The site on the thiamine biosynthesis protein ThiS poses a mixed chemical problem. Exposed hydrophobic side chains sit beside acidic groups and loop backbone, so a binder has to cover greasy surface without stranding the polar atoms nearby. Every structure here is modelled, and any effect on binding is predicted by computer rather than measured.

Target: MHVELNGERVETDAATLADLLESRGFGGKVVATAVNGDFVPVGLRAGTALKDGDRIEVLAPMQGG

Starting antibody Fv: VH: QVQLQQSGTELKKPGASVKISCKATGYIFTSRQIEWIKQRPGHGLEWIGEIFPRNGNTNYNENFKGKATFTANTSSNTVYMQLSSLTSEDSAVYYCARIDIKQLFFYWGQGTLVTVSA VL: DIVMTQSQKFMSTSVGDRVSVTCKASQNIDIYLAWYQEKPGQSPKTLIYSATNRYSGVPDRFTGSASGTDFTLTITNVQSEDLAEYFCQQMYDLPFTFGGGTKLEIK

A model of the two together, with the target as the first chain:
């Protein structure tokens, strides 16, 4: 299937948001995620199924002071 | 800048209903969900649920199913929470909030006091 | 549900002191925690996001730290305007949950 990851078209066979993050090198990284604008907490990522055409945001939290 | 402006104080009798509004400015209204939070002395803060203005989808905390109902009006950039069958336990300050997904915090509305008394 | 525990409901301090407000999560939540300040008659204001990052405009005498599931908000050089209630919030999982709050009094 194809999804849009941070504005880039990506082909993936990942079934869930958690699987996509692992396959794209975000496994174990501290990030914030949204699917089609909807915030997805870490605890829901494994249960969030992906579908063709989903728009996925993966954001590193801002560092500031 | 993100701002959430809520409707004013409500005084209600038991058994009535109330509808609280939350108008969002400073961002694209349909781009993020709006959260609702109850603050009651002695109970702390409780997440009531959220509405996704893009499609009208909602998530409710199980404890508030049947009590709270969310709606959105995208032409006025406003979400609403209706509380039904009011009791004294519904007396609280109610906040709407918007999550900042990049930094992971809530932008808070100013709060709406609801008082339920005979 | 993830329980956020602030074991101290009240703390009393003096201007110029150092105080630490603690918050314990019932499970690992990584850095998905924010600290808020709530003054009487005002809505909550963000102090710390992502467990350790100071929000814009917040004085550097406020710092957040984390060790495992233990989170700490430290206020150095306490000022009279720091009279407020302080609470933590997790955004790791639904339902979102909050600490019970710590009221800081300035004597």
């Amino acid at each position: 299937m194809h999804v849009e990851l941070n504005g880039e078209r990506v082909e993936t066979d990942a079934a869930t948001l958690a699987d996509l993050l692992e396959s794209r090198g975000f496994g174990g990284k501290v990030v914030a995620t949204a699917v089609n604008g909807d915030f997805v907490p870490v605890g829901l990522r494994a249960g969030t199924a992906l579908k063709d055409g989903d728009r996925i945001e993966v954001l590193a939290p801002m560092q500031g002071g | 800048q993100v701002q959430l402006q809520q409707s004013g104080t409500e005084l209600k009798k038991p058994g009535a209903s109330v509808k609280i509004s939350c108008k969002a400015t400073g961002y694209i209204f349909t781009s993020r969900q709006i959260e609702w939070i109850k603050q009651r002395p002695g109970h702390g803060l409780e997440w009531i649920g959220e509405i996704f203005p893009r499609n009208g989808n909602t998530n409710y905390n199980e404890n508030f199913k049947g009590k709270a109902t969310f709606t959105a009006n995208t032409s006025s950039n406003t979400v609403y929470m209706q509380l039904s069958s009011l009791t004294s336990e519904d007396s609280a300050v109610y906040y709407c909030a918007r999550i900042d997904i990049k930094q992971l915090f809530f932008y808070w509305g100013q709060g709406t006091l609801v008082t339920v008394s005979a | 549900d993830i329980v956020m525990t602030q074991s101290q409901k009240f703390m009393s301090t003096s201007v110029g002191d150092r105080v630490s407000v603690t918050c314990k999560a019932s499970q690992n939540i990584d850095i998905y925690l924010a600290w808020y300040q709530e003054k009487p008659g005002q809505s909550p204001k963000t102090l710390i996001y992502s467990a350790t990052n100071r929000y814009s405009g917040v004085p550097d005498r406020f710092t957040g730290s984390a060790s495992g599931t233990d989170f700490t908000l430290t206020i150095t050089n306490v000022q009279s305007e720091d009279l407020a209630e302080y609470f933590c919030q997790q955004m790791y999982d639904l339902p979102f949950t909050f600490g019970g709050g710590t009221k800081l009094e300035i004597k």

Numbering runs sequentially along each chain. Antibody residues are marked heavy or light, and all others belong to the target. Each variant is made from, and compared with, the best design so far, called the template.

## Variant 1

In heavy F52N/F105Y, the original heavy Phe52 in CDR-H2 rests against target Asp38, while heavy Phe105 in CDR-H3 has no steady contact. The variant outperforms the start in silico and becomes the template. Heavy Asn52 hydrogen-bonds to Asp38, and heavy Gln33 now touches it too. An amide probably suits a carboxylate better than a phenyl ring does, though heavy F105Y may also contribute.

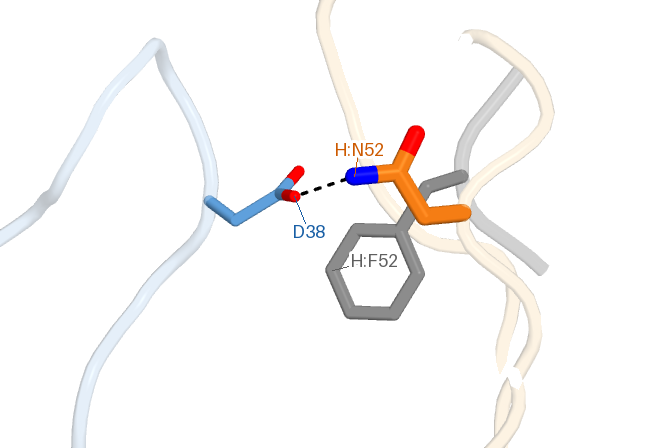
Heavy F52N beside Asp38, with the old side chain gray, the new one orange and the target blue. Dashes in these pictures mark polar contacts in a single prediction; the text follows the consensus of the predictions, so the two can differ.

## Variant 2

Heavy N52R comes with light D30E/N53S. Heavy Asn52 bonds to Asp38, light Asp30 has no lasting partner, and light Asn53 in CDR-L2 bonds to the Met62 and Gly64 backbone. In silico it is a tie, so the template stays. Heavy Arg52 forms a salt bridge with Asp38, while light Ser53 only grazes Gln63, so gain and loss may cancel.

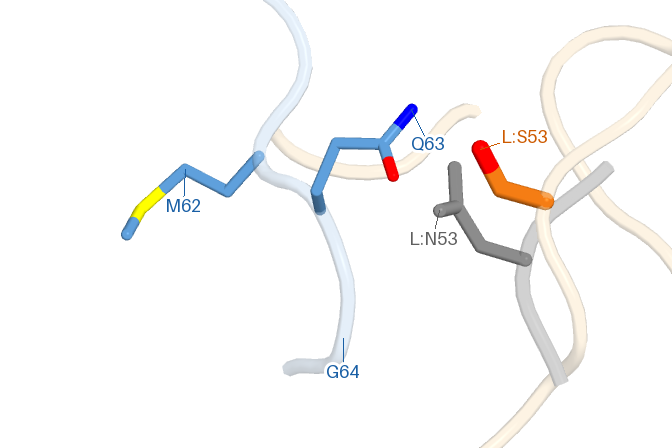
Light N53S near target Met62, Gln63 and Gly64.

## Variant 3

Light D30N/Y32M alters CDR-L1, where light Asp30 is free and light Tyr32 covers Val30, Val31 and Val42 and bonds to the Val31 backbone. The pair underperforms in silico. Light Asn30 reaches Val30, but light Met32 merely brushes the valines. A flexible chain probably covers this patch less well than a flat ring.

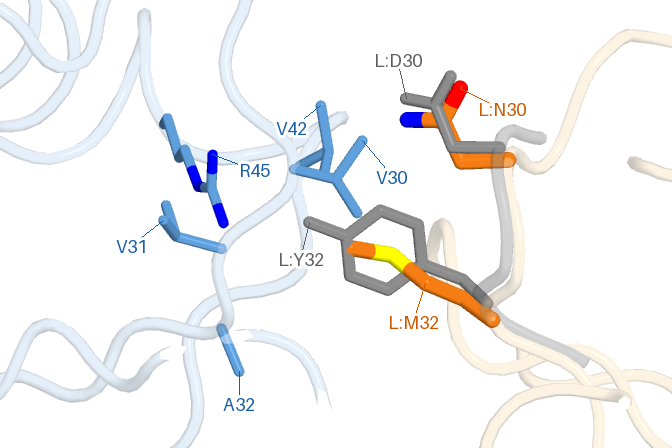
Light D30N/Y32M with target Val30, Val31 and Val42.

## Variant 4

Heavy Q33Y in CDR-H1 is paired with light F96L in CDR-L3. Heavy Gln33 bonds to the Phe39 backbone, and light Phe96 lies against Phe39 and Pro41. This variant underperforms badly in silico. Heavy Tyr33 touches Asp38 but lacks the backbone bond, and light Leu96 loses steady contact. Either loss around Phe39 could be responsible.

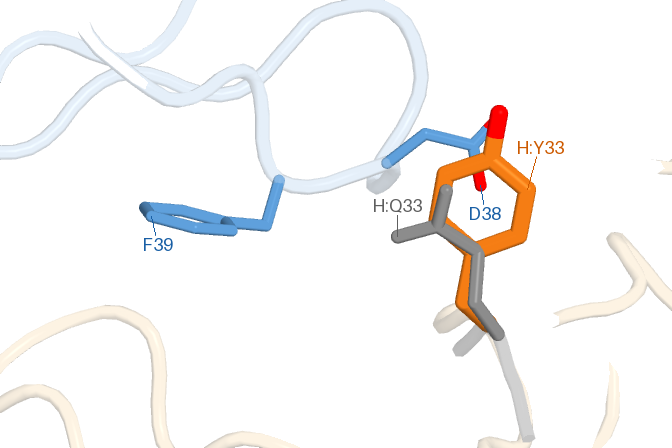
Heavy Q33Y beside target Asp38 and Phe39.

## Variant 5

Next are heavy N52L/I99V and light D30E. Heavy Asn52 bonds to Asp38, heavy Ile99 in CDR-H3 meets Phe39, and light Asp30 is unengaged. In silico, the result underperforms the template. Heavy Leu52 touches Asp38 without bonding, heavy Val99 still meets Phe39, and light Glu30 grazes Val30. Hydrocarbon against a carboxylate is a plausible cost, as is the smaller valine.

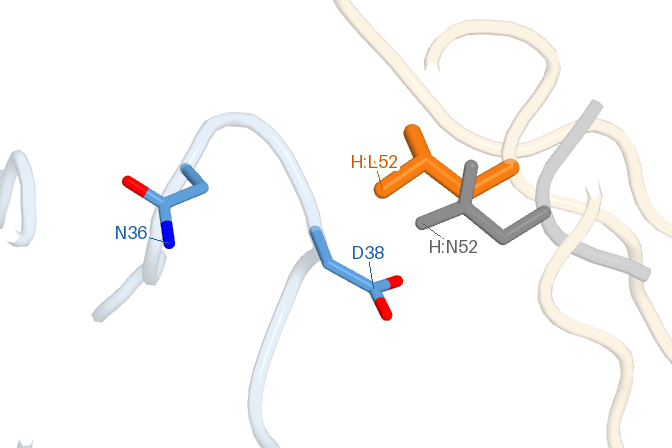
Heavy N52L near target Asn36 and Asp38.

## Variant 6

Heavy K102R joins light S50L/D93A. Heavy Lys102 in CDR-H3 leans on Leu59, light Ser50 skims Pro61, and light Asp93 contacts Gly43. Together they underperform in silico. Heavy Arg102 keeps Leu59 and light Leu50 settles on Pro61, but light Ala93 leaves Gly43. Light Tyr32 and heavy Leu104 also lose contacts, suggesting that the light substitutions disturb neighbouring packing.

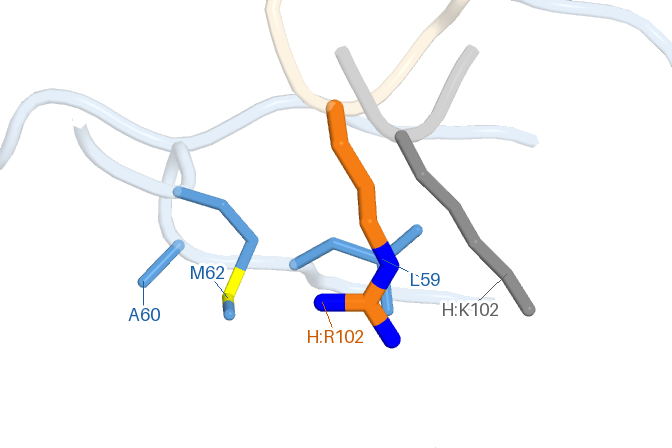
Heavy K102R with target Leu59, Ala60 and Met62.

## Variant 7

Heavy R32E/N52Y/K102S replaces an arginine grazing Gly37, the asparagine bonded to Asp38 and the lysine on Leu59. It underperforms by a wide margin in silico. Heavy Glu32 has no steady contact, heavy Tyr52 bonds to the Phe39 backbone instead of Asp38, and heavy Ser102 only skims the target. Reversing a charge near acidic Asp38 and Glu57 is a likely contributor.

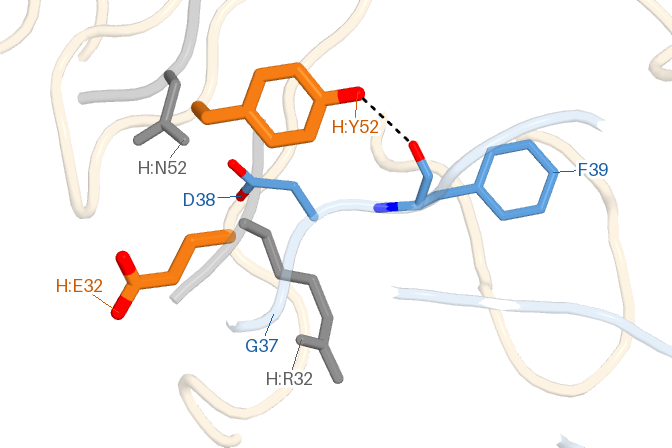
Heavy R32E/N52Y with target Gly37, Asp38 and Phe39.

## Variant 8

Heavy N52K and light Y32F/N53K replace side chains that hydrogen-bond, respectively, to Asp38, the Val31 backbone and the Met62 and Gly64 backbone. The combination outperforms in silico and is carried forward. Heavy Lys52 lies against Asp38, light Phe32 against Ala32 and Val42, and light Lys53 against Met62. The old bonds go, while the heavy Gln33 backbone gains a bond to Asp38. Positive charge near that acid may help, with the retained ring still covering Val42.

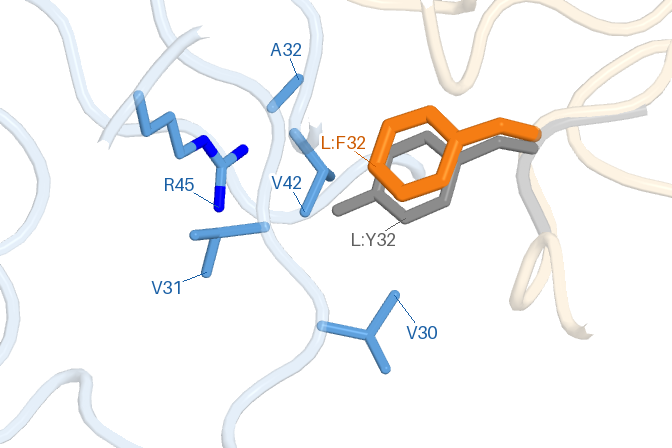
Light Y32F among target Val30, Val31, Ala32 and Val42.

## Variant 9

In heavy N57E/D100K/K102R with light D30E, heavy Asn57 and heavy Asp100 start without steady contacts, heavy Lys102 touches Leu59, and light Asp30 now touches Val30. This set outperforms in silico, giving a new template. Heavy Glu57 and heavy Lys100 remain unengaged, heavy Arg102 keeps Leu59, and light Glu30 grazes Val30 and Val42. Heavy Ile101 gains Ala34 as heavy Leu104 loses Ala32. These contacts do not readily explain the improvement.

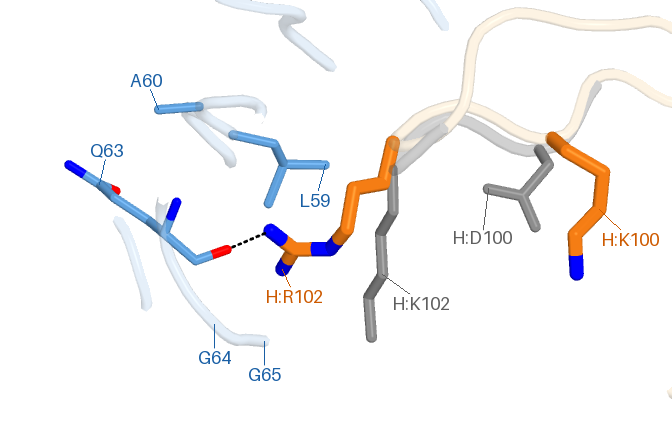
Heavy D100K/K102R with target Leu59, Ala60 and Gln63.

## Variant 10

Light E30V/Y92D changes the glutamate skimming Val30 and a CDR-L3 tyrosine that rests on Val42 and pairs its backbone with Val42 and Gly43. The template outperforms this variant in silico. Light Val30 contacts target Val30, and light Asp92 keeps the backbone bonds but not the packing. Light Phe32 also loses a contact with Phe39. Reduced hydrophobic cover is the likely cost.

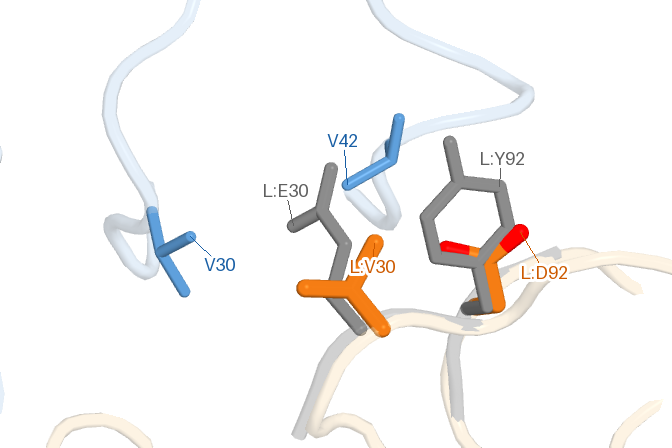
Light E30V/Y92D beside target Val30 and Val42.

## Variant 11

Heavy I101L/R102K accompanies light I31A. Heavy Ile101 touches Ala34 and Phe39, heavy Arg102 touches Leu59, and light Ile31 spans Val30 and Pro61. In silico, the variant underperforms. Heavy Leu101 adds Leu59, but heavy Lys102 and light Ala31 make only glancing contacts, and light Phe32 leaves Phe39. Altered packing around that ring may matter, though no substitution is isolated.

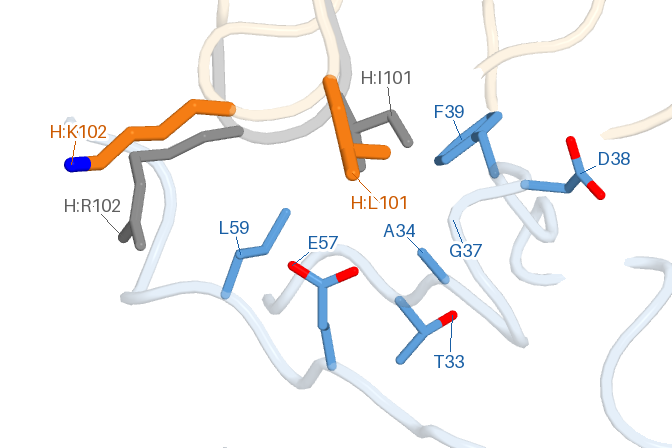
Heavy I101L/R102K with target Ala34, Phe39 and Leu59.

## Variant 12

Heavy R32T/I99F replaces the arginine now bonded to the Gly37 backbone and an isoleucine against Phe39. It underperforms severely in silico. Heavy Thr32 loses contact, heavy Phe99 still meets Phe39, and heavy Gln33 loses its backbone bond to Asp38. Threonine is probably too short to replace arginine, and the added ring may crowd its neighbours.

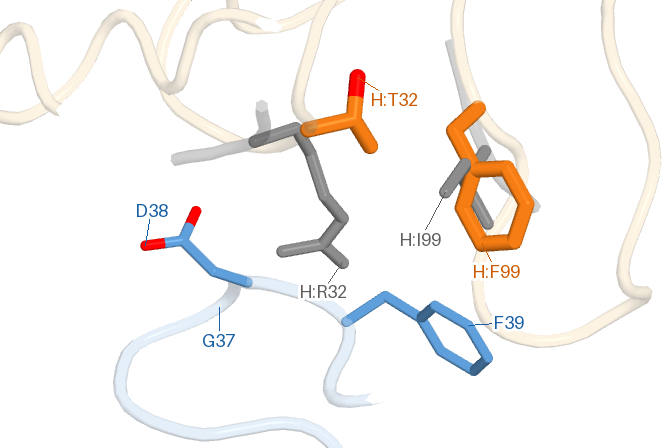
Heavy R32T/I99F near target Gly37, Asp38 and Phe39.

## Variant 13

Heavy S31G is combined with light L94E/F96W. Heavy Ser31 grazes Asn36 and Gly37, light Leu94 covers Pro41 and Leu44, and light Phe96 meets Phe39 and Pro41. The design underperforms in silico. Heavy Gly31 and light Trp96 keep the old contacts, but light Glu94 loses Pro41, and light Phe32 and light Met91 leave Phe39. Charge on a greasy patch or the larger ring could be at fault.

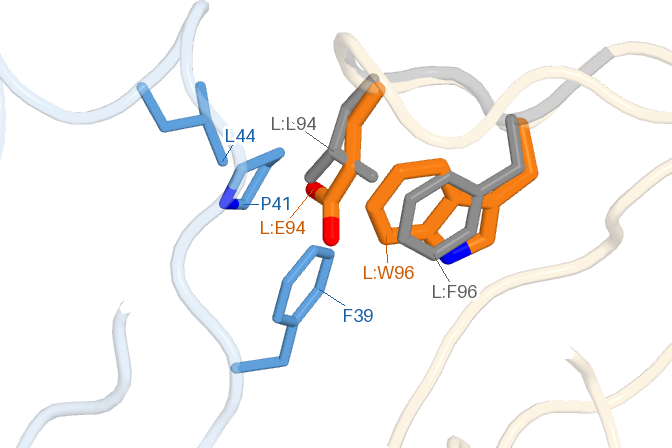
Light L94E/F96W with target Phe39, Pro41 and Leu44.

## Variant 14

Heavy R102S and light I31N put small polar groups in place of the arginine on Leu59 and the isoleucine on Val30 and Pro61. The variant roughly matches the template in silico and is not adopted. Heavy Ser102 still touches Leu59, while light Asn31 only brushes its partners. Neither original side chain appears essential.

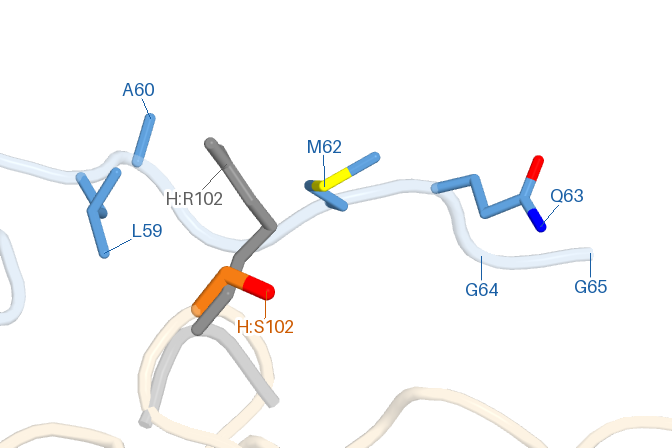
Heavy R102S near target Leu59, Ala60 and Met62.

## Variant 15

Heavy R54S/L104P comes with light I31R. Heavy Arg54 in CDR-H2 touches Asn36 and forms a salt bridge with Asp38, heavy Leu104 meets Phe39, and light Ile31 contacts Val30 and Pro61. In silico, this greatly underperforms. Heavy Ser54 disengages, heavy Pro104 keeps Phe39, light Arg31 grazes Val30, and heavy Arg32 loses its Gly37 bond. The missing salt bridge is a likely cause, and proline may also strain CDR-H3.

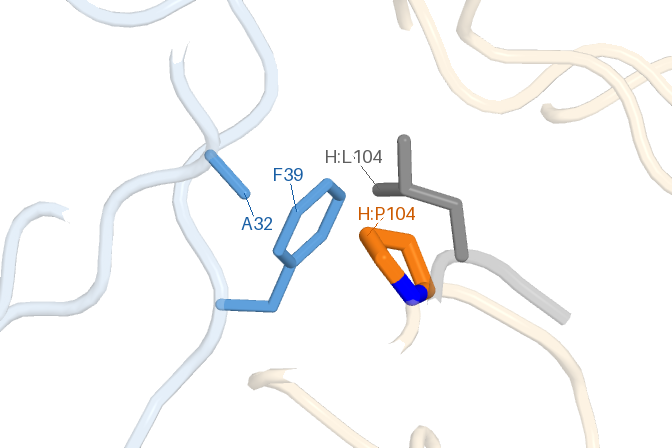
Heavy L104P beside target Ala32 and Phe39.

## Variant 16

Heavy R54G and light F32I/D93N replace the arginine paired with Asp38, the ring on Phe39 and Val42, and the aspartate on Gly43. The variant underperforms in silico. Heavy Gly54 makes no steady contact, light Ile32 keeps only Val42, and light Asn93 retains Gly43. Heavy Lys52 takes up a salt bridge with Asp38, apparently too little to offset losing the arginine and the ring.

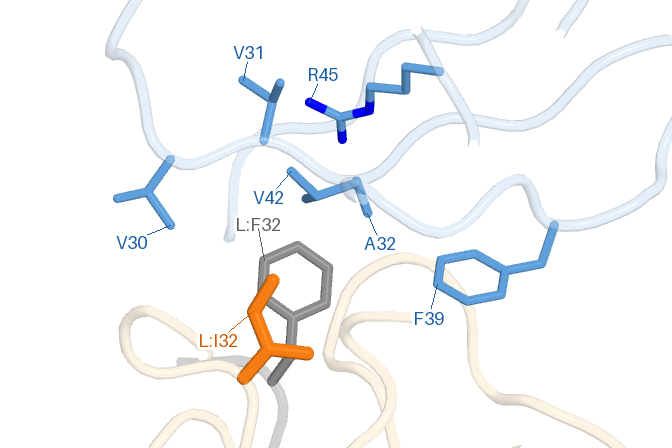
Light F32I with target Ala32, Phe39 and Val42.

## Variant 17

Heavy R32Y and light Y92N exchange the arginine bonded to Gly37 and the tyrosine on Val42. In silico, the template outperforms them. Heavy Tyr32 only grazes Gly37, and light Asn92 keeps its backbone bonds without covering Val42. Heavy Lys52 gains a salt bridge to Asp38, but heavy Gln33 and heavy Arg54 shed contacts. Either substitution could account for the decline.

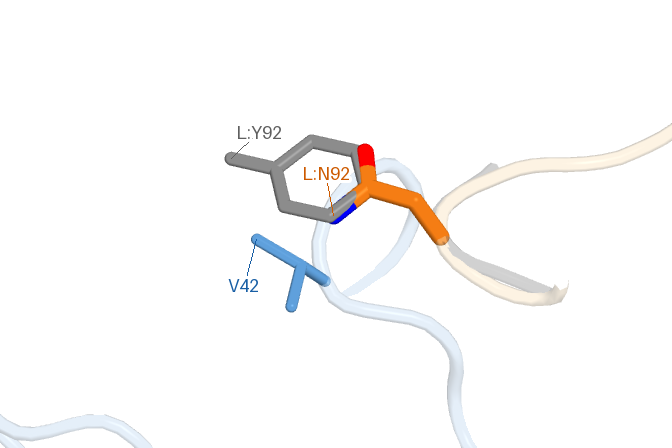
Light Y92N beside target Val42.

## Variant 18

Heavy S31K and light F96Y alter the serine skimming Asn36 and Gly37 and the ring on Phe39 and Pro41. Performance in silico is about level, and the template stands. Heavy Lys31 remains peripheral, and light Tyr96 preserves the ring's contacts, suggesting room for a hydroxyl.

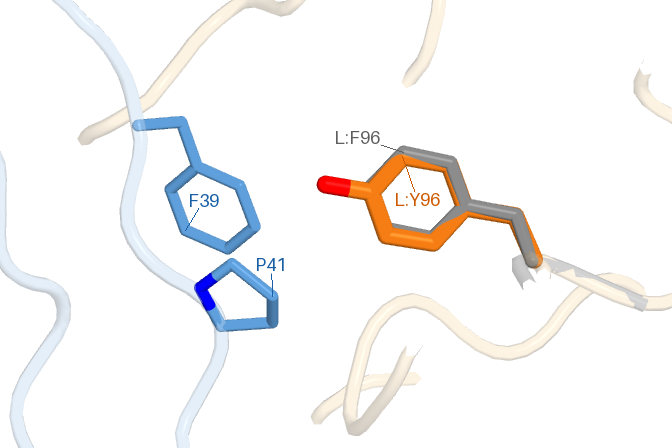
Light F96Y with target Phe39 and Pro41.

## What the predictions favor

Variant 9 is the best overall and far outperforms the start in silico. It carries heavy F52K/N57E/D100K/K102R/F105Y and light D30E/Y32F/N53K.

Final Fv: VH: QVQLQQSGTELKKPGASVKISCKATGYIFTSRQIEWIKQRPGHGLEWIGEIKPRNGETNYNENFKGKATFTANTSSNTVYMQLSSLTSEDSAVYYCARIKIRQLYFYWGQGTLVTVSA VL: DIVMTQSQKFMSTSVGDRVSVTCKASQNIEIFLAWYQEKPGQSPKTLIYSATKRYSGVPDRFTGSASGTDFTLTITNVQSEDLAEYFCQQMYDLPFTFGGGTKLEIK

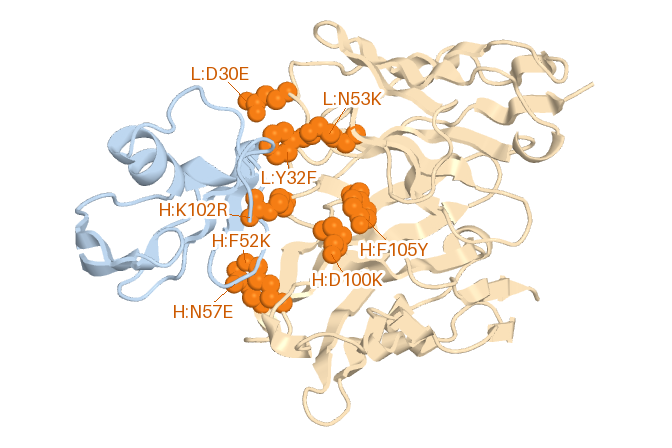
The final complex, with the target pale blue, the binder pale orange and side chains that differ from the start as orange spheres.

Because substitutions always come in groups, preferences at single positions are inferences. The predictions favor a hydrophobic collar around target Phe39, with aliphatic side chains at heavy 99, 101 and 104 and phenylalanine or tyrosine at light 32 and 96. Light Tyr92 and light Leu94 extend that cover over Pro41, Val42 and Leu44, and backbone bonds alone seem insufficient at light 92.

Along the polar loop from Asn36 to the Phe39 backbone, they favor heavy Arg32, heavy Gln33 and heavy Arg54, with an amide or a positive side chain at heavy 52 facing Asp38. Heavy 31 and heavy 102 look more permissive.

For predicted binding, avoid removing those arginines, placing hydrocarbon at heavy 52, putting acids at light 92 or 94, or trading the light chain's contacting rings for nonaromatic side chains.